The target is a CopZ zinc binding domain-containing protein from Campylobacterales, and the sequence here may be just one domain of it.

Target sequence: MFTAFKTEEKNNCCTPQPKGKVECPSCHEKAKGVLGKTLQHLLKDDAKAKLSCFDGFYYCKTATCKVVYFRNNEILTQDDVKVVVGLKEGAEPATVCYCFGWSKEKIKAELEAAGKTTVLEDIKAKMQNPGCSCEILNPSGGCCLGDVSKAIKEIQEIV

The site combines a helical surface, including Leu120, Lys124, Met127, Gln128 and Leu145, with cysteine-rich loops running through Cys132, Cys134 and Cys143. Lys21, Lys32, Lys61 and Lys153 add positive charge. The starting design is an 85-residue minibinder that meets this site with its second and third helices.

Starting design: NKKYYKLIYKYKYKFYEYYLYYKEKAEKKGSKDAQEVKDELLEMFELIVKKFLKKDNLSKKDAKRLLRDIYMFIDEMKDIVEDIQ

A model of the two together, with the target as the first chain:
């Protein structure tokens, strides 16, 4: 019975995940692969129903691009994803840390009120306890620290 | 238990190998921003590893969680350095 679940996950594989980065079909920026697990948890049910397998997708991080996930010319947009993809232009909230609820708006409010933000200290503390399952909570499937650091610098340049 | 501690130390050393590798690549490309984020990742990694190594009785679940976190941090370092112009 569970042997069928362990029969190699290969039954779910439509396209091999190539190493490295490929270009988004819409904006042509380099995009990194994302695990099928991320899509399984973050796609809306109707979007999941359209897919025969969840492997081989890439994550488009271009803010002005409508594409969130792509596989060759298969495209998934914000409308296909359960959560607001915070890096996309016009996102409300503009989430940068999904596990612990940080957005550009929250960071900006702290910087305006106090001249500093607690975002990194908060993330560091909460990563120790309770931790985070970024691979199923973050649309990128990865760590948020790069996005958070970039957001801090961008906001500090404006504020 | 004891085998999980050995596994954690093995992957701790593996993380430091990747850290040093990407630190060198970031220095060669002259990206101060990549160096700063990479250092934040190292600090976070050390705090998490220290937490797990202090546990009296590591479970299989603890080990899996830590290994997942280690791979996630390595992958983030790789992305930050590879995105440098």
């Amino acid at each position: 019975m569970f042997t069928a679940f362990k029969t190699e996950e290969k039954n779910n594989c439509c396209t091999p995940q190539p190493k490295g980065k490929v270009e988004c079909p819409s904006c042509h920026e380099k995009a990194k692969g994302v695990l099928g697990k991320t899509l399984q948890h973050l796609l809306k049910d109707d979007a999941k129903a359209k897919l025969s397998c969840f492997d081989g997708f890439y994550y488009c991080k271009t803010a002005t691009c409508k594409v969130v996930y792509f596989r060759n010319n298969e495209i998934l947009t914000q409308d296909d994803v359960k959560v607001v993809v915070g890096l996309k232009e016009g996102a409300e909230p503009a989430t940068v840390c999904y596990c612990f609820g940080w957005s550009k708006e929250k960071i900006k409010a702290e910087l305006e009120a106090a001249g500093k933000t607690t975002v990194l200290e908060d993330i560091k503390a909460k990563m120790q306890n309770p931790g985070c399952s970024c691979e199923i909570l973050n649309p990128s499937g990865g760590c948020c620290l790069g996005d958070v650091s970039k957001a801090i610098k961008e906001i500090q340049e404006i504020v | 238990n004891k085998k999980y501690y050995k596994l954690i130390y093995k992957y701790k050393y593996k993380f430091y190998e990747y850290y040093l590798y990407y630190k060198e690549k970031a220095e060669k490309k002259g990206s101060k921003d990549a160096q700063e984020v990479k250092d934040e990742l190292l600090e976070m990694f050390e705090l998490i590893v220290k937490k797990f190594l202090k546990k009296d009785n590591l479970s299989k679940k603890d080990a899996k969680r830590l290994l997942r976190d280690i791979y996630m941090f390595i992958d983030e370092m790789k992305d930050i350095v590879e995105d440098i112009q």

All structures and binding effects here are computed, and none has been tested by experiment. Each variant is built on the best design so far, called the parent.

## Variant 1

Glu76Arg/Glu82Val/Asp83Ile changes three acidic residues on helix 3. Glu76 rests on target Cys143 and hydrogen bonds to the Gly146 backbone, Glu82 grazes target Lys21, and Asp83 forms salt bridges with target Lys21 and Lys61.

For this variant, we'd expect binding to be much weaker than the parent's. It has no reliable pose from which to read contacts. Stripping negative charge from a helix that faces lysines is a plausible cause, though the three mutations cannot be separated.

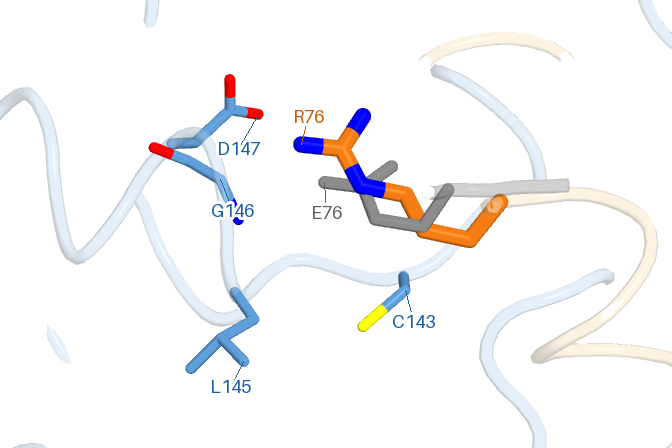
Glu76Arg, laid onto the parent's pose, near target Cys143, Leu145, Gly146 and Asp147, with the old side chain gray, the new one orange and target residues blue. These views use one predicted model apiece and draw its polar contacts as dashes; the text counts only contacts that most of the models share.

## Variant 2

Glu43Met/Glu82Asp alters one residue on each contacting helix. Glu43 lies against target Lys124 and pairs with its charge, while Glu82 only brushes target Lys21.

So, the variant versus the parent: the variant is predicted to bind more weakly. Its placement is uncertain. Aspartate keeps the charge at 82, whereas methionine cannot form a salt bridge, making position 43 the likelier source of the loss.

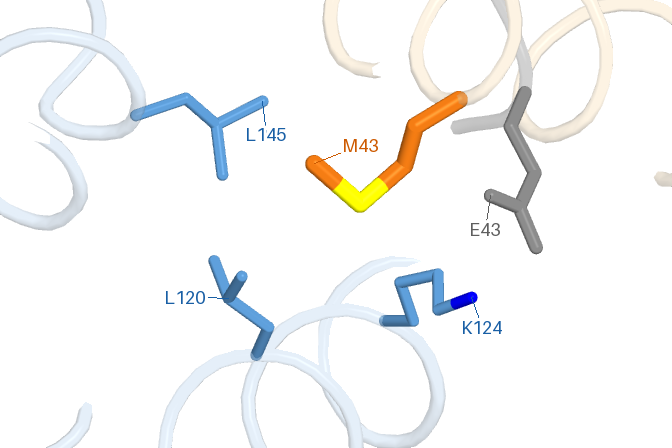
Glu43Met beside target Leu120, Lys124 and Leu145.

## Variant 3

Arg65Ser/Phe73Ile/Asp75Trp falls entirely on helix 3. Arg65 skims the target loop from Pro130 to Ser133, Phe73 sits on target Met127 and Cys143, and Asp75 makes a salt bridge with target Lys32.

Here the mutations sharply lower predicted binding, and no dependable complex emerges. Isoleucine may not fill the space of the phenyl ring, and tryptophan replaces a charge partner with bulk. Either could contribute.

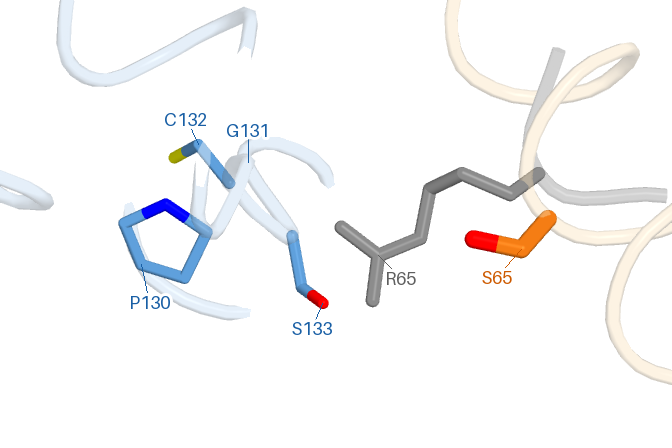
Arg65Ser beside target Pro130, Gly131, Cys132 and Ser133.

## Variant 4

In Glu40Ala/Phe73Tyr, the original Glu40 bridges to target Lys124 and leans on Leu145. Phe73 contacts the target's sulfur-bearing Met127 and Cys143.

In the model, this pair renders the binder less sticky toward the target, with no trustworthy pose. Alanine probably leaves Leu145 less covered, and tyrosine brings a hydroxyl into a largely nonpolar patch.

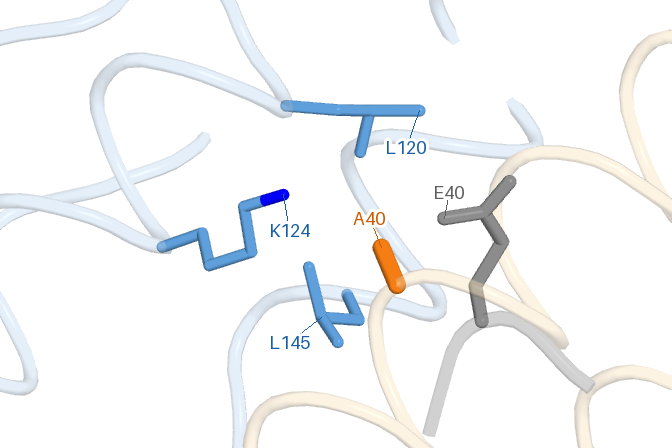
Glu40Ala near target Leu120, Lys124 and Leu145.

## Variant 5

Val37Thr/Leu47Thr places two threonines on helix 2. Val37 lightly touches target Leu145, Gly146 and Ser149, and Leu47 lies against target Gln128.

Predicted binding to the target, given these mutations, drops. The docking is too uncertain to show why. Threonine is more polar than either original residue and is a modest helix former, so two together may unsettle this face. The parent is still the starting design.

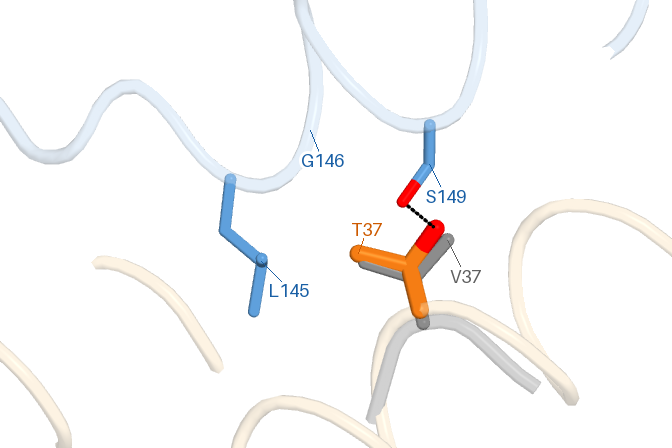
Val37Thr next to target Leu145, Gly146 and Ser149.

## Variant 6

Glu40Leu/Arg65Tyr/Asp79Asn removes three charges. Glu40 contacts target Lys124 and Leu145, Arg65 sits at the edge of the target's Pro130 loop, and Asp79 both touches target Lys32 and forms a salt bridge with it.

The model suggests that these mutations leave affinity higher than before. Leu40 gives up the salt bridge but spans target Leu120 and Leu145. Asn79 stays against Lys32, and Tyr65 has no consistent contact. Elsewhere on the binder, Leu47 reaches target Lys124 and Arg68 stops packing on target Glu135.

A leucine nestled between two target leucines is the most appealing explanation, although it is not tested alone. This variant becomes the parent.

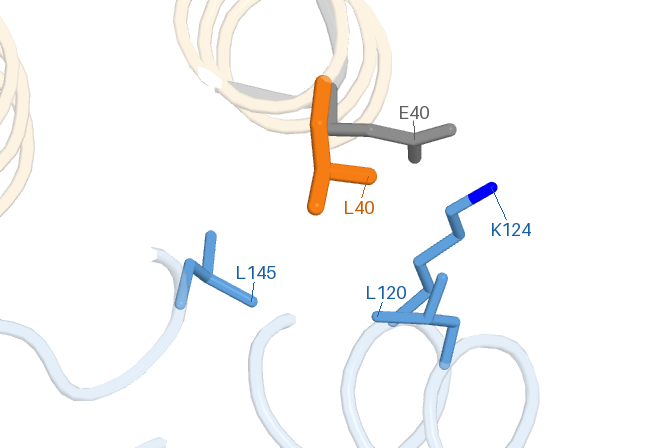
Glu40Leu with target Leu120, Lys124 and Leu145.

## Variant 7

Ile48Val/Lys51Tyr changes the far end of helix 2. Ile48 rests on target Met127, and Lys51 runs along target Gln128, hydrogen bonding to its backbone.

For this variant, we'd expect binding to be far weaker than the parent's. The model finds no convincing pose. The pair trims a nonpolar side chain and removes a charged hydrogen bond donor, but whether either change is harmful by itself remains open.

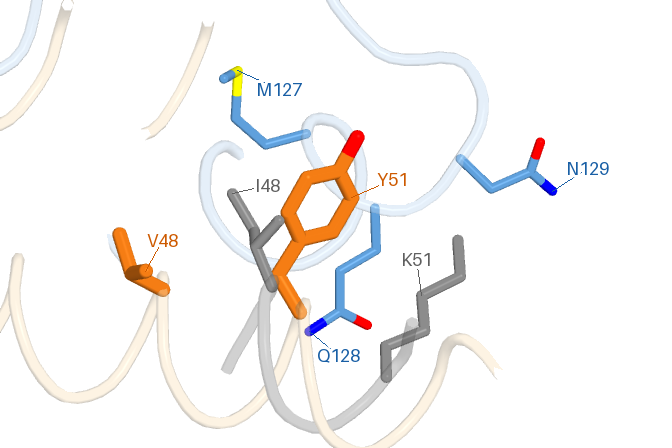
Lys51Tyr and Ile48Val near target Met127, Gln128 and Asn129.

## Variant 8

Glu43Tyr/Lys51Thr/Asp83Ala replaces three polar contacts: Glu43 with target Lys124, Lys51 with the target Gln128 backbone, and Asp83 with target Lys21 and Lys61.

So, the variant versus the parent: the variant is modeled to bind much more weakly. Its position on the target is unresolved. Neither tyrosine nor alanine can pair with a lysine's charge, and losing salt bridges on both helices at once may be too costly.

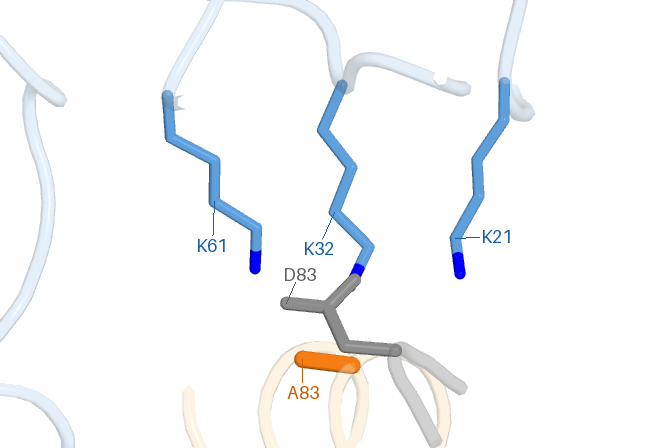
Asp83Ala, laid onto the parent's pose, with target Lys21, Lys32 and Lys61.

## Variant 9

Glu43Asp/Ile48Val/Lys51Tyr combines the mutations of variant 7 with a shorter acid at 43. The original residues contact target Lys124, Met127 and Gln128, respectively.

Here the combination greatly lowers computed binding, again without a credible pose. Aspartate might reach Lys124 less easily, but the other two mutations already fare poorly without it, so little can be concluded about position 43.

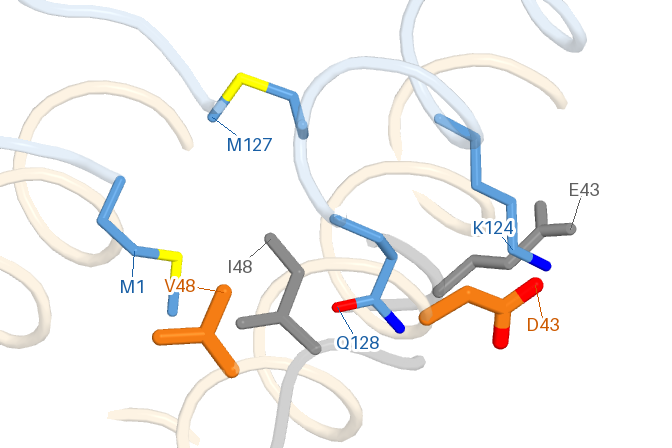
Ile48Val and Glu43Asp with target Met1, Lys124, Met127 and Gln128.

## Variant 10

Lys14Glu/Lys51Tyr pairs a charge reversal on helix 1 with the tyrosine at 51. Lys14 has no regular contact with the target, while Lys51 engages target Gln128.

The pair is predicted to render the binder far less sticky toward the target, and its placement is unreliable. Position 14 could act through the binder's fold or overall charge, but the contacts offer no evidence on this.

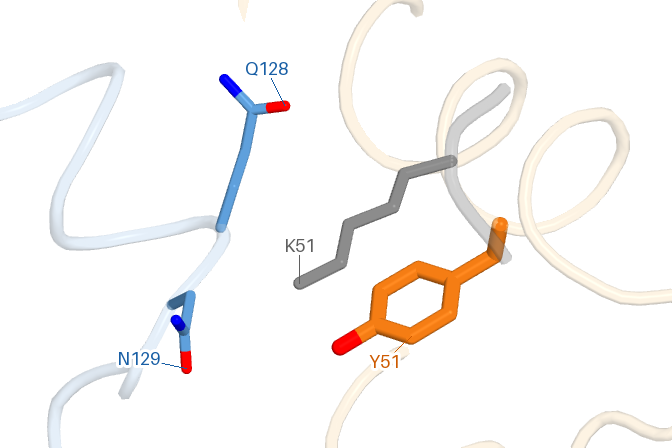
Lys51Tyr, laid onto the parent's pose, beside target Gln128 and Asn129.

## Variant 11

Lys38Ile/Lys51Tyr replaces two lysines on helix 2. Lys38 makes no lasting target contact, and Lys51 hydrogen bonds to the backbone of target Gln128.

Predicted binding to the target, given these mutations, rises. Tyr51 loses the hydrogen bond but lies across target Gln128 and Asn129, and binder Glu82 gains a salt bridge to target Lys32. Ile38 stays clear of the target.

This variant and variant 10 differ only at positions 14 and 38, so the tyrosine's fate seems to depend on residues outside the interface. The contacts do not explain how. Both mutations carry forward.

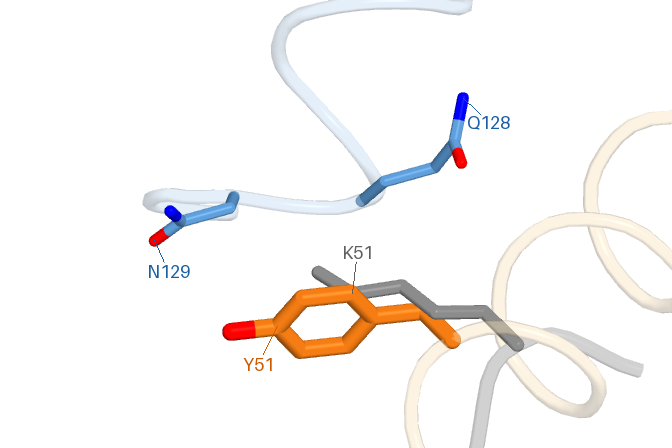
Lys51Tyr with target Gln128 and Asn129.

## Variant 12

Leu40Val/Met44Trp/Ile48Val reshapes the nonpolar stripe of helix 2. Leu40 touches target Leu120 and Leu145, Met44 fits against target Ile123, Lys124 and Leu145, and Ile48 meets target Met127.

The model suggests that these mutations leave affinity far lower than before. Trp44 extends to Leu120 and Met127, Val40 loses Leu120, and Val48 keeps Met127. Binder Val37 settles onto target Leu145 and Ser149, while Asp83 loses its salt bridge to target Lys21.

Broader contact need not mean a better fit. The rigid indole may shift the binder, and the shorter valine at 40 may pack less well. The parent stays.

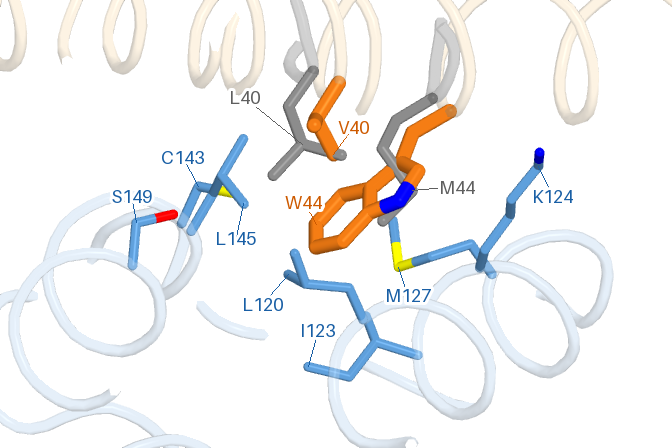
Met44Trp and Leu40Val among target Leu120, Ile123, Lys124, Met127, Cys143, Leu145 and Ser149.

## Variant 13

Leu47Ser/Ile48Val/Asp69Ile surrounds target Met127. Leu47 lies on target Lys124 and Gln128, Ile48 contacts Met127, and Asp69 just reaches Met127 and target Cys132.

For this variant, we'd expect binding to be stronger than the parent's. Ser47 still touches Lys124 and now hydrogen bonds to Gln128, while Val48 and Ile69 both pack against Met127. Binder Met44 reaches target Leu120, Phe73 reaches Leu145, and Tyr65 hydrogen bonds to the Met127 backbone. Tyr51 loses target Asn129, and Asn79 and Glu82 lose their polar links to target Lys32.

Replacing an acid beside methionine with a nonpolar group, and giving glutamine a polar partner, could both help. Val48, previously seen only in losing variants, is evidently tolerated here. This is the new parent.

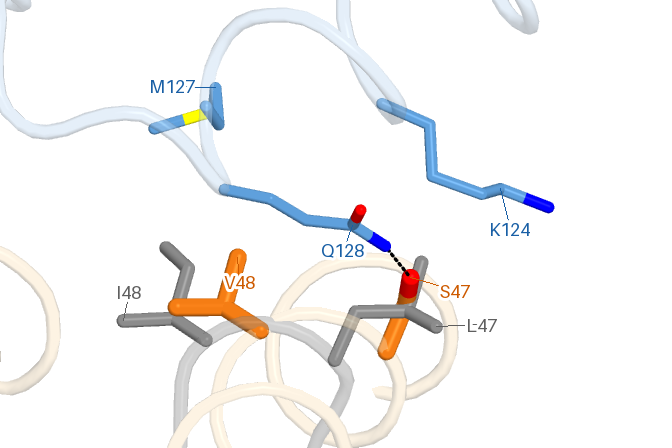
Leu47Ser and Ile48Val facing target Lys124, Met127 and Gln128.

## Variant 14

Phe52Lys/Lys61Ala/Glu82Asp changes the margins of the interface. Phe52 rests on target Pro130, the binder's own Lys61 has no stable target contact, and Glu82 pairs with target Lys21.

So, the variant versus the parent: the variant is predicted to bind more tightly. Lys52 only grazes target Gln128, Asp82 only grazes Lys21, and Ala61 stays out of contact. Binder Tyr51 regains target Asn129, while Ile69 eases away from Met127. These mostly lighter contacts do not account for the gain. All three mutations are kept.

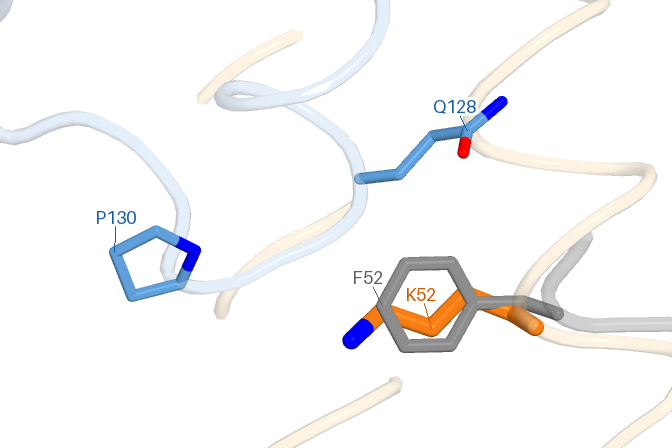
Phe52Lys near target Gln128 and Pro130.

## Variant 15

Ser47Leu/Ile69Val/Asp83Tyr restores the original residue at 47 and changes two on helix 3. Ser47 touches target Lys124 and hydrogen bonds to Gln128, Ile69 brushes target Met127 and Cys132, and Asp83 bridges target Lys21 and Lys61.

Here the mutations lower predicted binding. Leu47 packs on Lys124 and Gln128 without the hydrogen bond, and Val69 hardly meets Met127. Tyr83 lies on target Lys30 and Lys61 and hydrogen bonds to the Ala31 backbone. Binder Met44 trades Leu120 for Met127, Val48 gains Gln128, and Glu43 no longer packs on Lys124. The new contacts probably do not make up for the lost salt bridges and serine hydrogen bond.

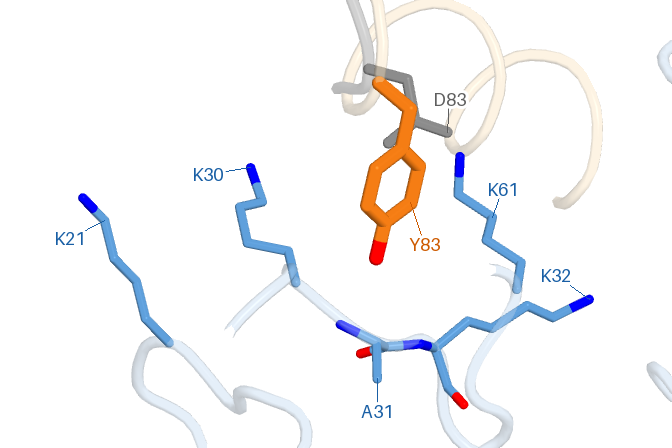
Asp83Tyr with target Lys21, Lys30, Ala31, Lys32 and Lys61.

## What the target wants

Variant 14 is the best design overall, with a confidently modeled interface and predicted binding far stronger than the start's. It carries Lys38Ile/Glu40Leu/Leu47Ser/Ile48Val/Lys51Tyr/Phe52Lys/Lys61Ala/Arg65Tyr/Asp69Ile/Asp79Asn/Glu82Asp.

Final design: NKKYYKLIYKYKYKFYEYYLYYKEKAEKKGSKDAQEVIDLLLEMFESVVKYKLKKDNLSKADAKYLLRIIYMFIDEMKNIVDDIQ

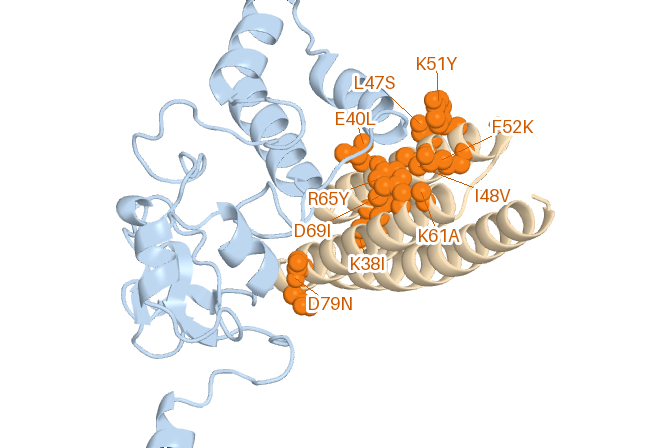
The final complex, with the target pale blue, the binder pale orange and side chains that differ from the start as orange spheres.

The predictions favor a nonpolar center. Binder Leu40, Leu41, Met44, Val48 and Phe73 together cover target Leu120, Met127 and Leu145, with Met72 against Cys134, Gly142 and Cys143.

Around it, they favor matched polar partners: Ser47 for target Gln128, Tyr51 across Gln128 and Asn129, and Tyr65, Arg68 and Glu76 hydrogen bonding to the target backbone. Binder acids answer the target's lysines, with Glu43 at Lys124, Asp83 at Lys21 and Lys61, and Asp33 and Glu36 at Lys153. Positions 33, 36, 41, 68 and 72 are never varied, so their roles rest on the structure alone.

Since every variant carries several mutations, the cautions are inferences. The predictions disfavor replacing Glu43, Phe73 or Asp83, putting a smaller side chain at 40, and crowding position 44 with tryptophan.